# Edits to a minibinder against a Digenea Hop2 winged helix protein

The target was the homologous-pairing protein 2 (Hop2) winged helix domain-containing protein from Digenea.

Target sequence: MSNIACKGDVLTFFEKENRPFSVIDVCNALKNYGKTGISRALDDLVEEGSIKEKAYGKQKVYVYDQNKLPSFDENEIKKMEVQSANLSVELTEEQKKLKSVSEELKRVTSSLTKEEAEKELTQVKEKLKEIETEVKSLKAKGPGITEADLKSNFEINYPCY

Starting binder sequence: MPLPLKMTLIKRLIEAFFNLPDKLYEERKAAGAGDGEGAQRELKRVIRTLLAAFNRKRAAILQ

Predicted starting complex, target first:
């Protein structure tokens, strides 16, 4: 492994990740290179200004040079911050409205389903009573319709619930 | 969030991260804590904790 290849890979890693790393973290991410090679690459990149080093006592942390990244107008950034905050408030308000509507829908749907089932059961009971009365009348005058015929009509019209 | 805002917030977060351990280090020295092996191990653990917290905040910005 050449020192040039290691330095290039380390630089690309820092630009892509754009977050702080210790030497050990870089070694763990770039396992093709040893600690000595990575430490040398870090020192070289700091010297040329491609990454920044910060020492906290004996501990060192590195990050990509932020001045090499795009910068944006502070007034436009402030407008974006205000717009993002306003949209977040609006989103929260719409989510509350959606939750309220969803809860009302659940109440209405549950009541309608129960009421529909009860209504259908009552209708079936009334039709059964009417058919049973008609069958009894027809049996007293003579055979014309059997109970099987009446049961077949019920099963077709009222599937099992 | 627009991408320019995400990038700017990450840049600000990085700058805050680089200033925070200096403040902790200076406060420890002012309180009489030395630069011995025990102090360096504690500082290393603090830095590891701050890096984890940084990565959580960065992830929240990027989502």
């Amino acid at each position: 492994m050449s020192n040039i290849a290691c330095k290039g890979d380390v630089l690309t890693f820092f630009e892509k990740e754009n977050r702080p790393f210790s030497v050990i973290d870089v070694c763990n991410a770039l396992k093709n290179y040893g600690k000595t090679g990575i430490s040398r690459a870090l020192d070289d990149l700091v010297e040329e200004g491609s990454i920044k080093e910060k020492a906290y006592g004996k501990q060192k942390v590195y990050v990509y040079d932020q001045n090499k990244l795009p910068s944006f107008d502070e007034n436009e950034i402030k407008k974006m911050e205000v717009q993002s905050a306003n949209l977040s408030v609006e989103l929260t308000e719409e989510q509350k409205k959606l939750k309220s509507v969803s809860e009302e829908l659940k109440r209405v749907t549950s009541s309608l389903t129960k009421e529909e089932a009860e209504k259908e059961l009552t209708q079936v009971k009334e039709k059964l009573k009417e058919i049973e009365t008609e069958v009894k009348s027809l049996k007293a005058k003579g055979p014309g319709i059997t109970e099987a015929d009446l049961k077949s009509n019920f099963e077709i019209n009222y599937p099992c619930y | 969030m627009p991408l320019p805002l995400k990038m700017t917030l990450i840049k600000r977060l990085i700058e805050a991260f680089f200033n925070l351990p200096d403040k902790l280090y200076e406060e420890r020295k002012a309180a009489g804590a030395g630069d011995g092996e025990g102090a360096q191990r504690e500082l290393k653990r603090v830095i590891r904790t701050l890096l984890a917290a940084f990565n959580r905040k960065r992830a929240a910005i990027l989502q």

All structures and binding effects described here were predicted by computation, not measured.

## Step 1. Pro4 to Ala

Binder Pro4, early in helix 1, lay against target Phe72 and Met80. Changing it to Ala loosened the predicted grip relative to the template (the best design so far, here the starting binder). Ala4 kept only Phe72, and the binder shifted on the target. The proline ring probably helped both to fill this hydrophobic patch and to fix the start of the helix.

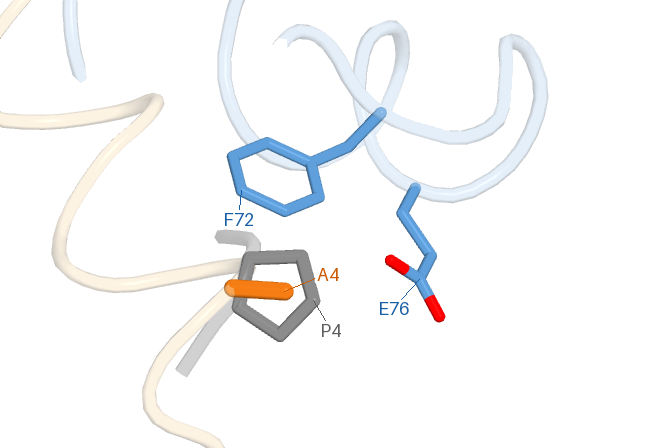
Pro4 to Ala near target Phe72 and Glu76, with the old side chain gray, the new one orange and target residues blue. Each close-up shows one of several predicted models, with close polar atoms joined by dashes; the text counts only contacts that most of the models share.

## Step 2. Pro2 to Ser

Pro2, in the binder's N-terminal loop, rested on target Met80. The predicted effect of Ser here was weaker binding. Ser2 only grazed Met80, and binder Arg12 lost its salt bridge to target Glu74, although binder Asn55 gained contact with target Arg19. A small, polar side chain was probably a poorer partner for methionine.

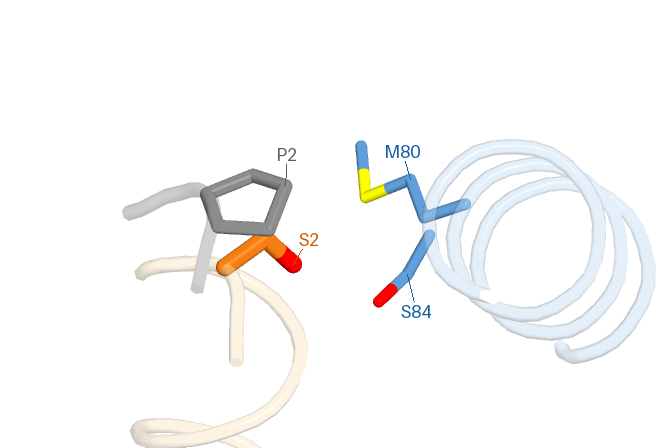
Pro2 to Ser, with target Met80 and Ser84.

## Step 3. Leu5 to Phe, Leu9 to Tyr and Arg58 to Glu

In binder helix 1, Leu5 packed against target Met80 and Glu81, and Leu9 brushed Glu81. In helix 2, Arg58 hydrogen-bonded to the backbone of target Glu17 and lay against the similarly charged Arg19. The three edits together were a heavy loser for predicted binding. The variant could not be placed reliably on the target. Crowding by the aromatic rings or loss of the hydrogen bond may have contributed, but no single edit could be blamed.

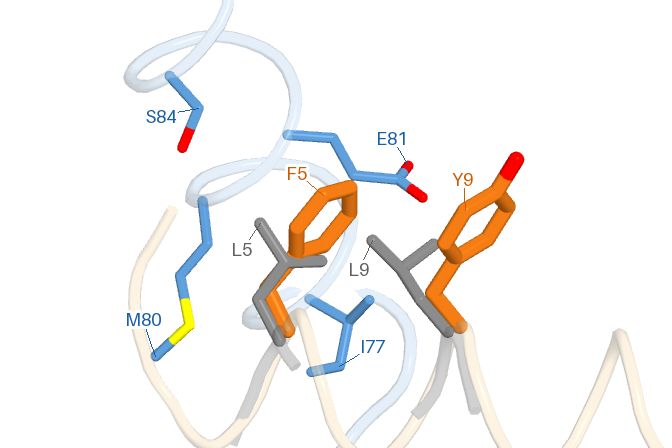
Leu5 to Phe and Leu9 to Tyr, with target Ile77, Met80, Glu81 and Ser84.

## Step 4. Pro2 to Leu

Binder Pro2, still on target Met80 in the template, was changed to Leu. The effect on computed binding was a reduction. Leu2 found no stable partner and binder Pro4 also left Met80, while binder Leu3 picked up target Ala140 and Lys141. Since polar and hydrophobic replacements both fared worse, proline's rigid shape probably mattered.

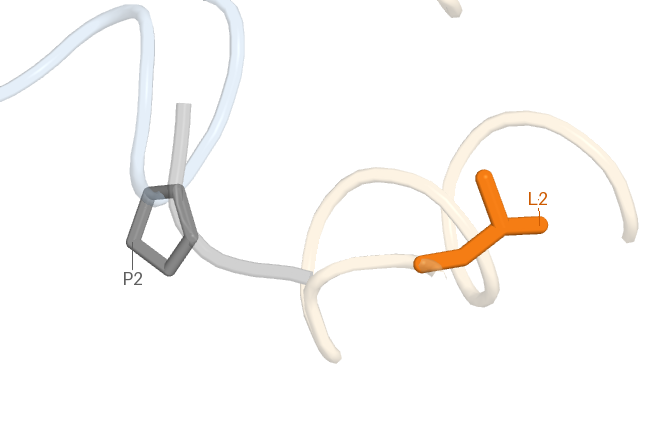
Pro2 to Leu, with no target residue near enough to be drawn.

## Step 5. Phe54 to Trp

Phe54, in binder helix 2, covered target Arg19 and Pro20. Trp rendered the binder less potent in the predictions. The new side chain made no lasting contact with the target, suggesting that the larger indole could not sit where the phenyl ring had.

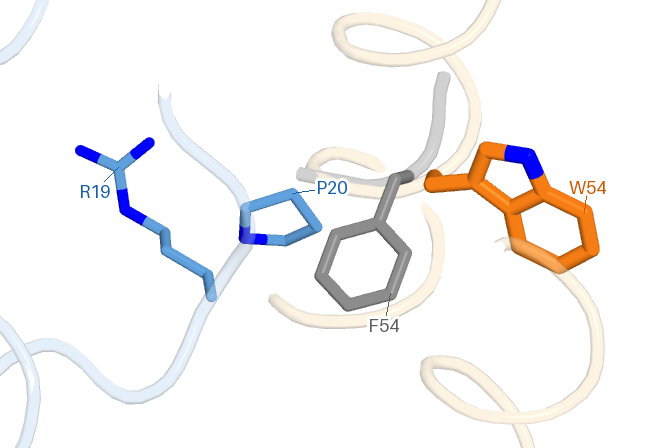
Phe54 to Trp, with target Arg19 and Pro20.

## Step 6. Leu9 to Arg, Phe18 to Leu and Tyr25 to Asp

All three positions lay in binder helix 1. Leu9 grazed target Glu81 and Tyr25 grazed target Gly57, while Phe18 packed against target Pro20, Lys52, Lys54 and Val63 and made a backbone hydrogen bond to Tyr56. Together the edits were expected to strengthen the complex, and all three entered the template.

Leu18 kept target Lys54 and Val63, and its backbone bond went to Lys54. Arg9 and Asp25 remained marginal contacts. Leucine may have fitted the target's strands more easily, or the new charges may have suited the acidic Glu81 and the lysine-bearing loop after Tyr56. These contributions were not separated.

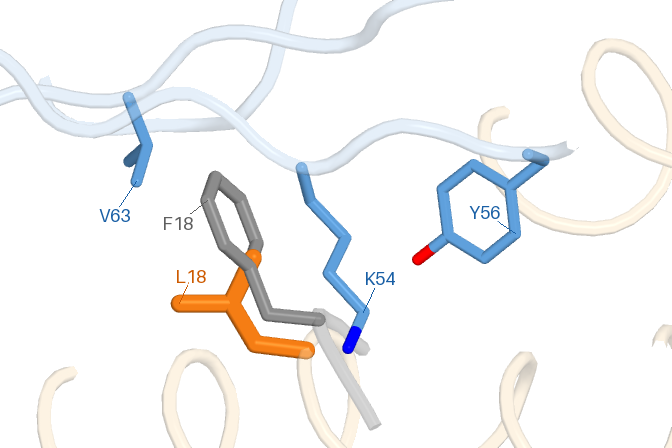
Phe18 to Leu, with target Lys54, Tyr56 and Val63.

## Step 7. Leu43 to Asp

Leu43, in binder helix 2, touched target Tyr56 and Gln59. The modelled grip of the Asp variant tightened, and it became the template. Asp43 kept only Tyr56, but binder Pro21, Asp35 and Val46 gained contacts with target Lys54, Lys58 and Tyr56, respectively, while binder Gln40 lost its packing on Lys58. An acidic residue may have suited this lysine-rich region and let the neighbors settle, although Asp43 formed no salt bridge.

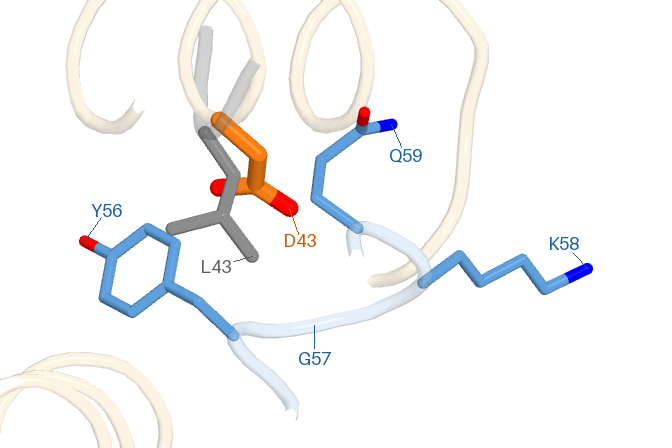
Leu43 to Asp, with target Tyr56, Gly57, Lys58 and Gln59.

## Step 8. Phe54 to Tyr

Binder Phe54, on target Arg19 and Pro20, was given a hydroxyl group by the edit to Tyr. The expected effect was weaker binding. Tyr54 touched the same two residues, so the contacts did not explain the loss. Taken with Trp, the result suggested a preference for a plain phenyl ring.

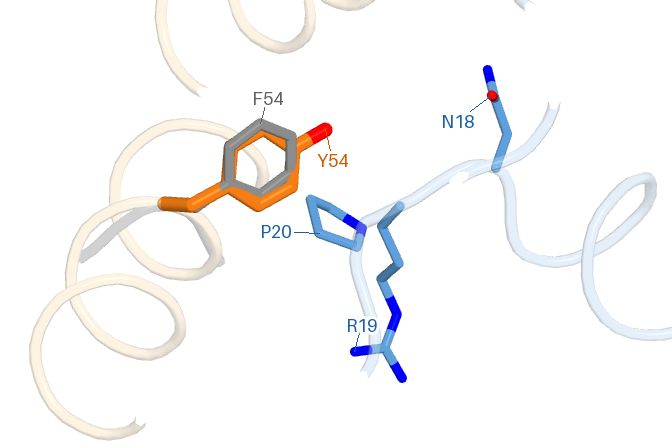
Phe54 to Tyr, with target Asn18, Arg19 and Pro20.

## Step 9. Asp22 to Leu, Asp35 to Ser and Lys44 to Ile

Binder Asp22, in helix 1, formed a salt bridge with target Lys54. Asp35, in the loop between the binder's helices, touched target Lys58, and binder Lys44, in helix 2, touched target Gln59. The combination was predicted to be a large setback for binding. No dependable bound arrangement emerged. Putting hydrophobic side chains at two polar contacts while removing two negative charges near lysines may have been too much, but the individual effects were unresolved.

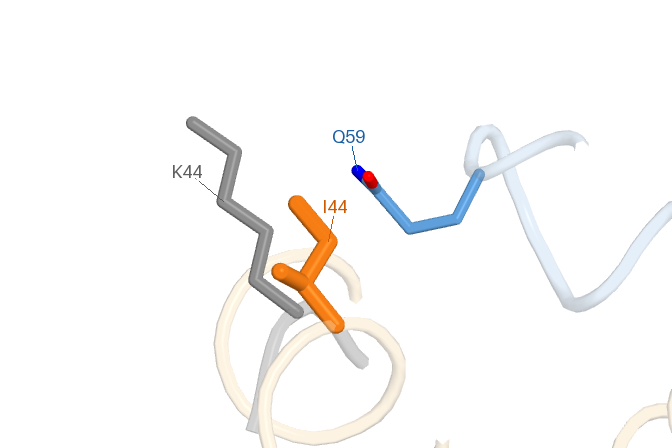
Lys44 to Ile, with target Gln59.

## Step 10. Pro21 to Val

Pro21, within binder helix 1, packed against target Lys54. The computed effect of Val on binding was an improvement, and the edit joined the template. Val21 only skimmed target Lys54, Ala55 and Tyr56, and binder Phe17 lost target Val61, so the contacts offered little explanation. Removing a proline from inside the helix may have restored backbone hydrogen bonding and steadied the binding face.

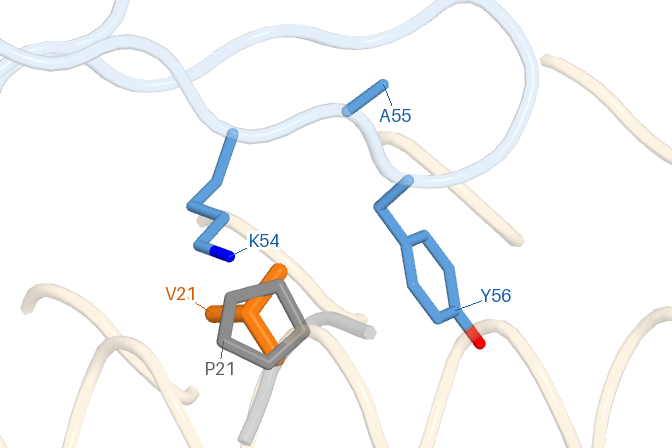
Pro21 to Val, with target Lys54, Ala55 and Tyr56.

## Step 11. Asp35 to Phe

Asp35, in the binder's connecting loop, lay against target Lys58. Phe left the binder about as potent in the predictions, and the template was kept. The ring touched target Gly57 as well as Lys58, and its extra packing may have offset the lost charge.

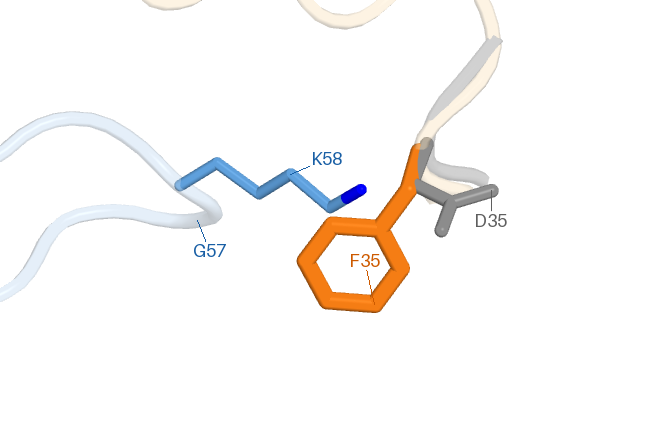
Asp35 to Phe, with target Gly57 and Lys58.

## Step 12. Asn55 to Arg

Asn55, in binder helix 2, made only glancing contact with target Arg19. Arg was expected to leave the complex essentially unchanged and was not adopted. It packed against Arg19, bringing like charges together. Binder Leu51 gained target Phe21, while binder Arg12 lost its salt bridge to target Glu74. The gains and costs probably cancelled.

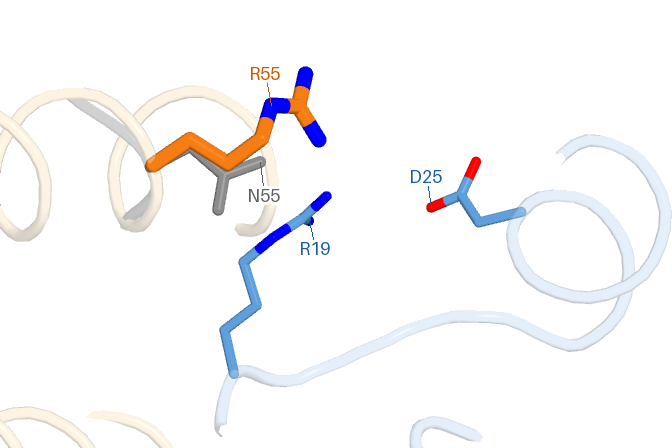
Asn55 to Arg, with target Arg19 and Asp25.

## Step 13. Ile10 to Ala, Asp25 to Glu and Gln40 to Asn

In binder helix 1, Ile10 brushed target Asn18, while Asp25 by now lay on target Tyr56 and hydrogen-bonded to the backbone of Gly57. Binder Gln40, in helix 2, grazed target Lys58 and Gln59. With these edits the predicted grip neither tightened nor loosened, and the template stood. Ala10 stayed peripheral and Glu25 reproduced the aspartate's contacts. A new hydrogen bond from Asn40 to Gln59 may have balanced the loss of binder Arg12's bridge to target Glu74.

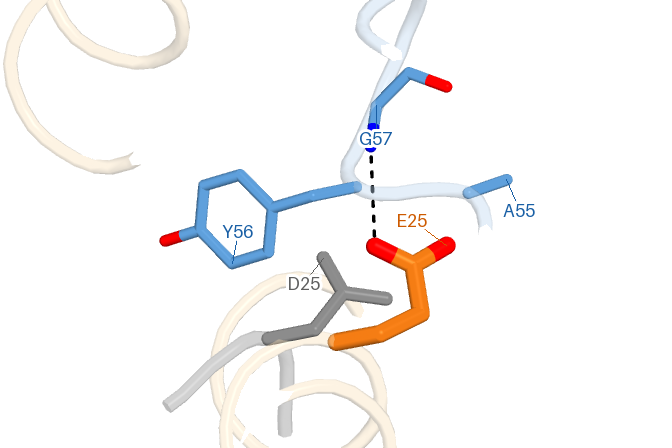
Asp25 to Glu, with target Ala55, Tyr56 and Gly57.

## Step 14. Ala52 to Ser

Ala52, in binder helix 2, had no persistent contact with the target. With Ser, binding was predicted to be neither stronger nor weaker, so Ala stayed. Ser52 also remained clear of the target, which probably explained the indifference.

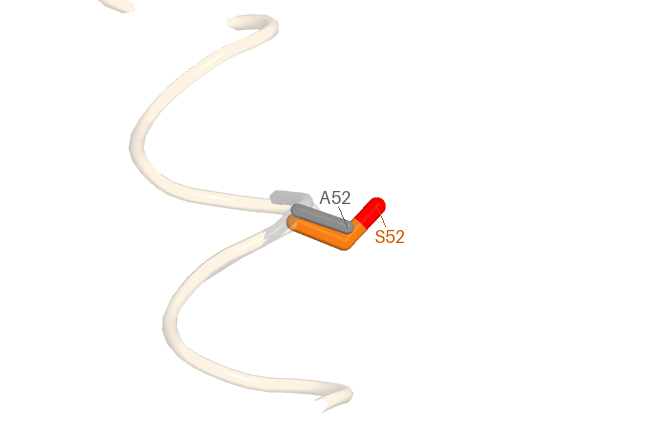
Ala52 to Ser, with no target residue near enough to be drawn.

## Step 15. Asp43 to Glu

Binder Asp43 rested on target Tyr56. The edit to Glu was neutral for modelled binding and was not carried forward. The longer side chain also reached target Gly57 and hydrogen-bonded to the backbone of Lys58, but binder Asp35 lost contact with that lysine. Either acid appeared to suit the site.

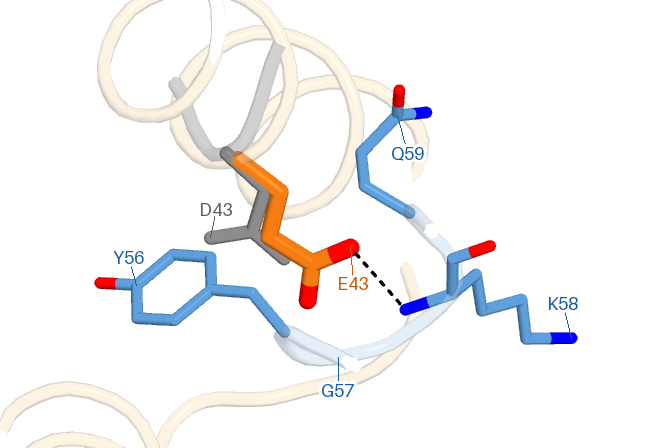
Asp43 to Glu, with target Tyr56, Gly57, Lys58 and Gln59.

## Step 16. Lys11 to Ser

Lys11, in binder helix 1, lay along target Gln66. The computed effect of Ser was neutral, leaving the template as it was. Ser11 kept the contact and added a hydrogen bond to Gln66, suggesting that a short polar group could stand in for the long, charged one.

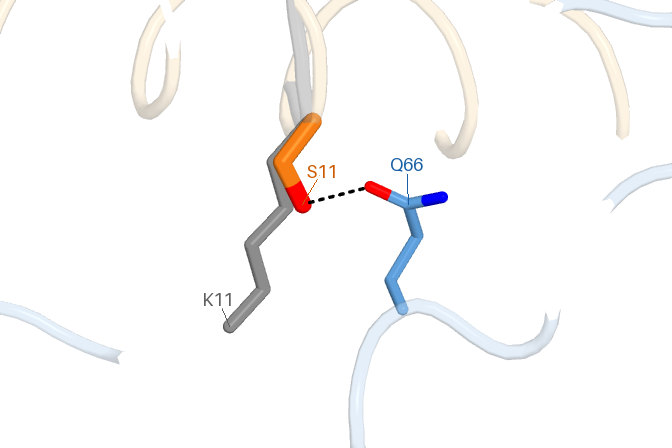
Lys11 to Ser, with target Gln66.

## Step 17. Leu18 to Asn, Asp22 to Asn and Asp25 to Glu

Along binder helix 1, Leu18 touched target Lys54 and Val63, Asp22 formed its salt bridge with Lys54, and Asp25 engaged target Tyr56 and the Gly57 backbone. The edits made the binder neither more nor less potent in the predictions, and none was retained. Asn18 lost Val63, Asn22 replaced the salt bridge with a hydrogen bond, and Glu25 kept both partners. Binder Phe17 regained target Val61, perhaps compensating for the lost packing.

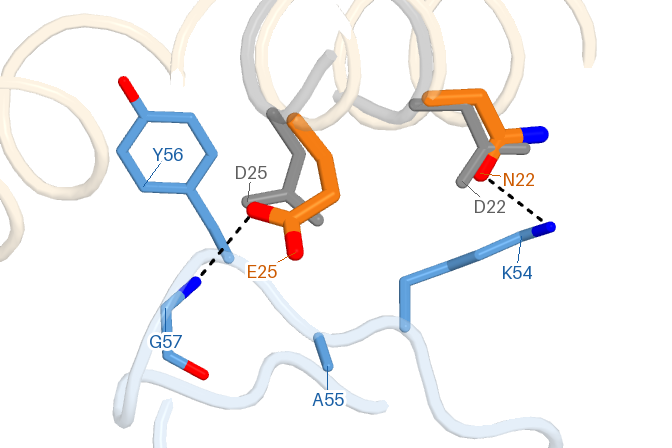
Asp25 to Glu and Asp22 to Asn, with target Lys54, Ala55, Tyr56 and Gly57.

## Step 18. Asp25 to Asn

Binder Asp25, which lay on target Tyr56 and bonded to the Gly57 backbone, was changed to Asn. This was expected to leave the complex about as stable, and the template was retained. Asn25 kept both contacts and added a hydrogen bond to the backbone of target Ala55. Hydrogen bonding, more than charge, seemed to be the role of this position.

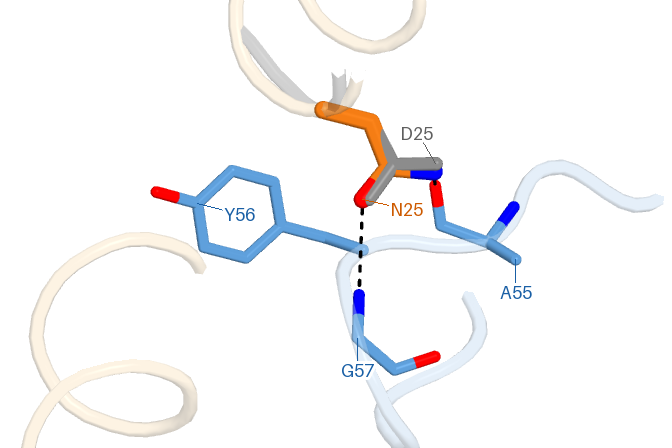
Asp25 to Asn, with target Ala55, Tyr56 and Gly57.

## The final design and the target's preferences

The best design was the template reached in step 10, carrying Leu9 to Arg, Phe18 to Leu, Pro21 to Val, Tyr25 to Asp and Leu43 to Asp. It was predicted to bind far better than the starting binder, with a confidently modelled interface.

Final binder sequence: MPLPLKMTRIKRLIEAFLNLVDKLDEERKAAGAGDGEGAQREDKRVIRTLLAAFNRKRAAILQ

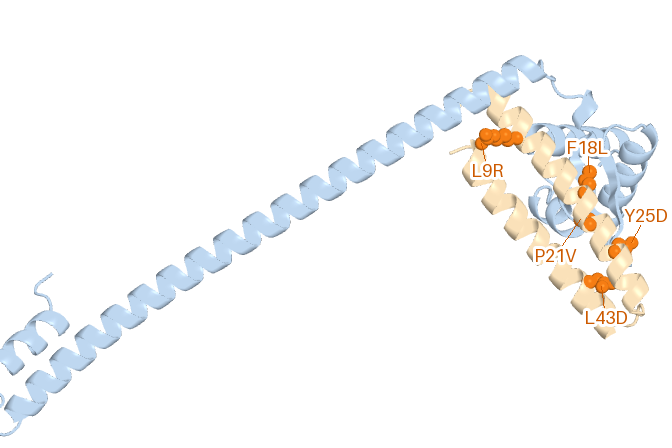
The final complex, with the target pale blue, the binder pale orange and side chains that differ from the start as orange spheres.

The predictions favored compact nonpolar contacts at two sites. Binder Pro2 and Pro4, alongside Leu5 and Met7, covered the patch formed by target Pro70, Phe72 and Met80. Binder Phe54, supported by Phe17 and Leu51, covered target Arg19 and Pro20. Binder Ile14 on target Val63 and Arg58 at the target Glu17 backbone also persisted, although neither was tested alone.

Around target Lys54 to Gln59, the predictions favored polar side chains flanking the hydrophobic packing of binder Leu24, Val46 and Ile47 on target Tyr56. Binder position 43 suited Asp or Glu, position 25 accepted Asp, Glu or Asn, and position 22 engaged target Lys54 as Asp or, in one combination, Asn. Binder positions 11, 35, 52 and 55 each tolerated the replacement tried alone.

The predictions argued against replacing the N-terminal prolines, enlarging Phe54, or keeping proline at binder position 21. The combined edits at binder positions 5, 9 and 58, and at 22, 35 and 44, were the most strongly disfavored.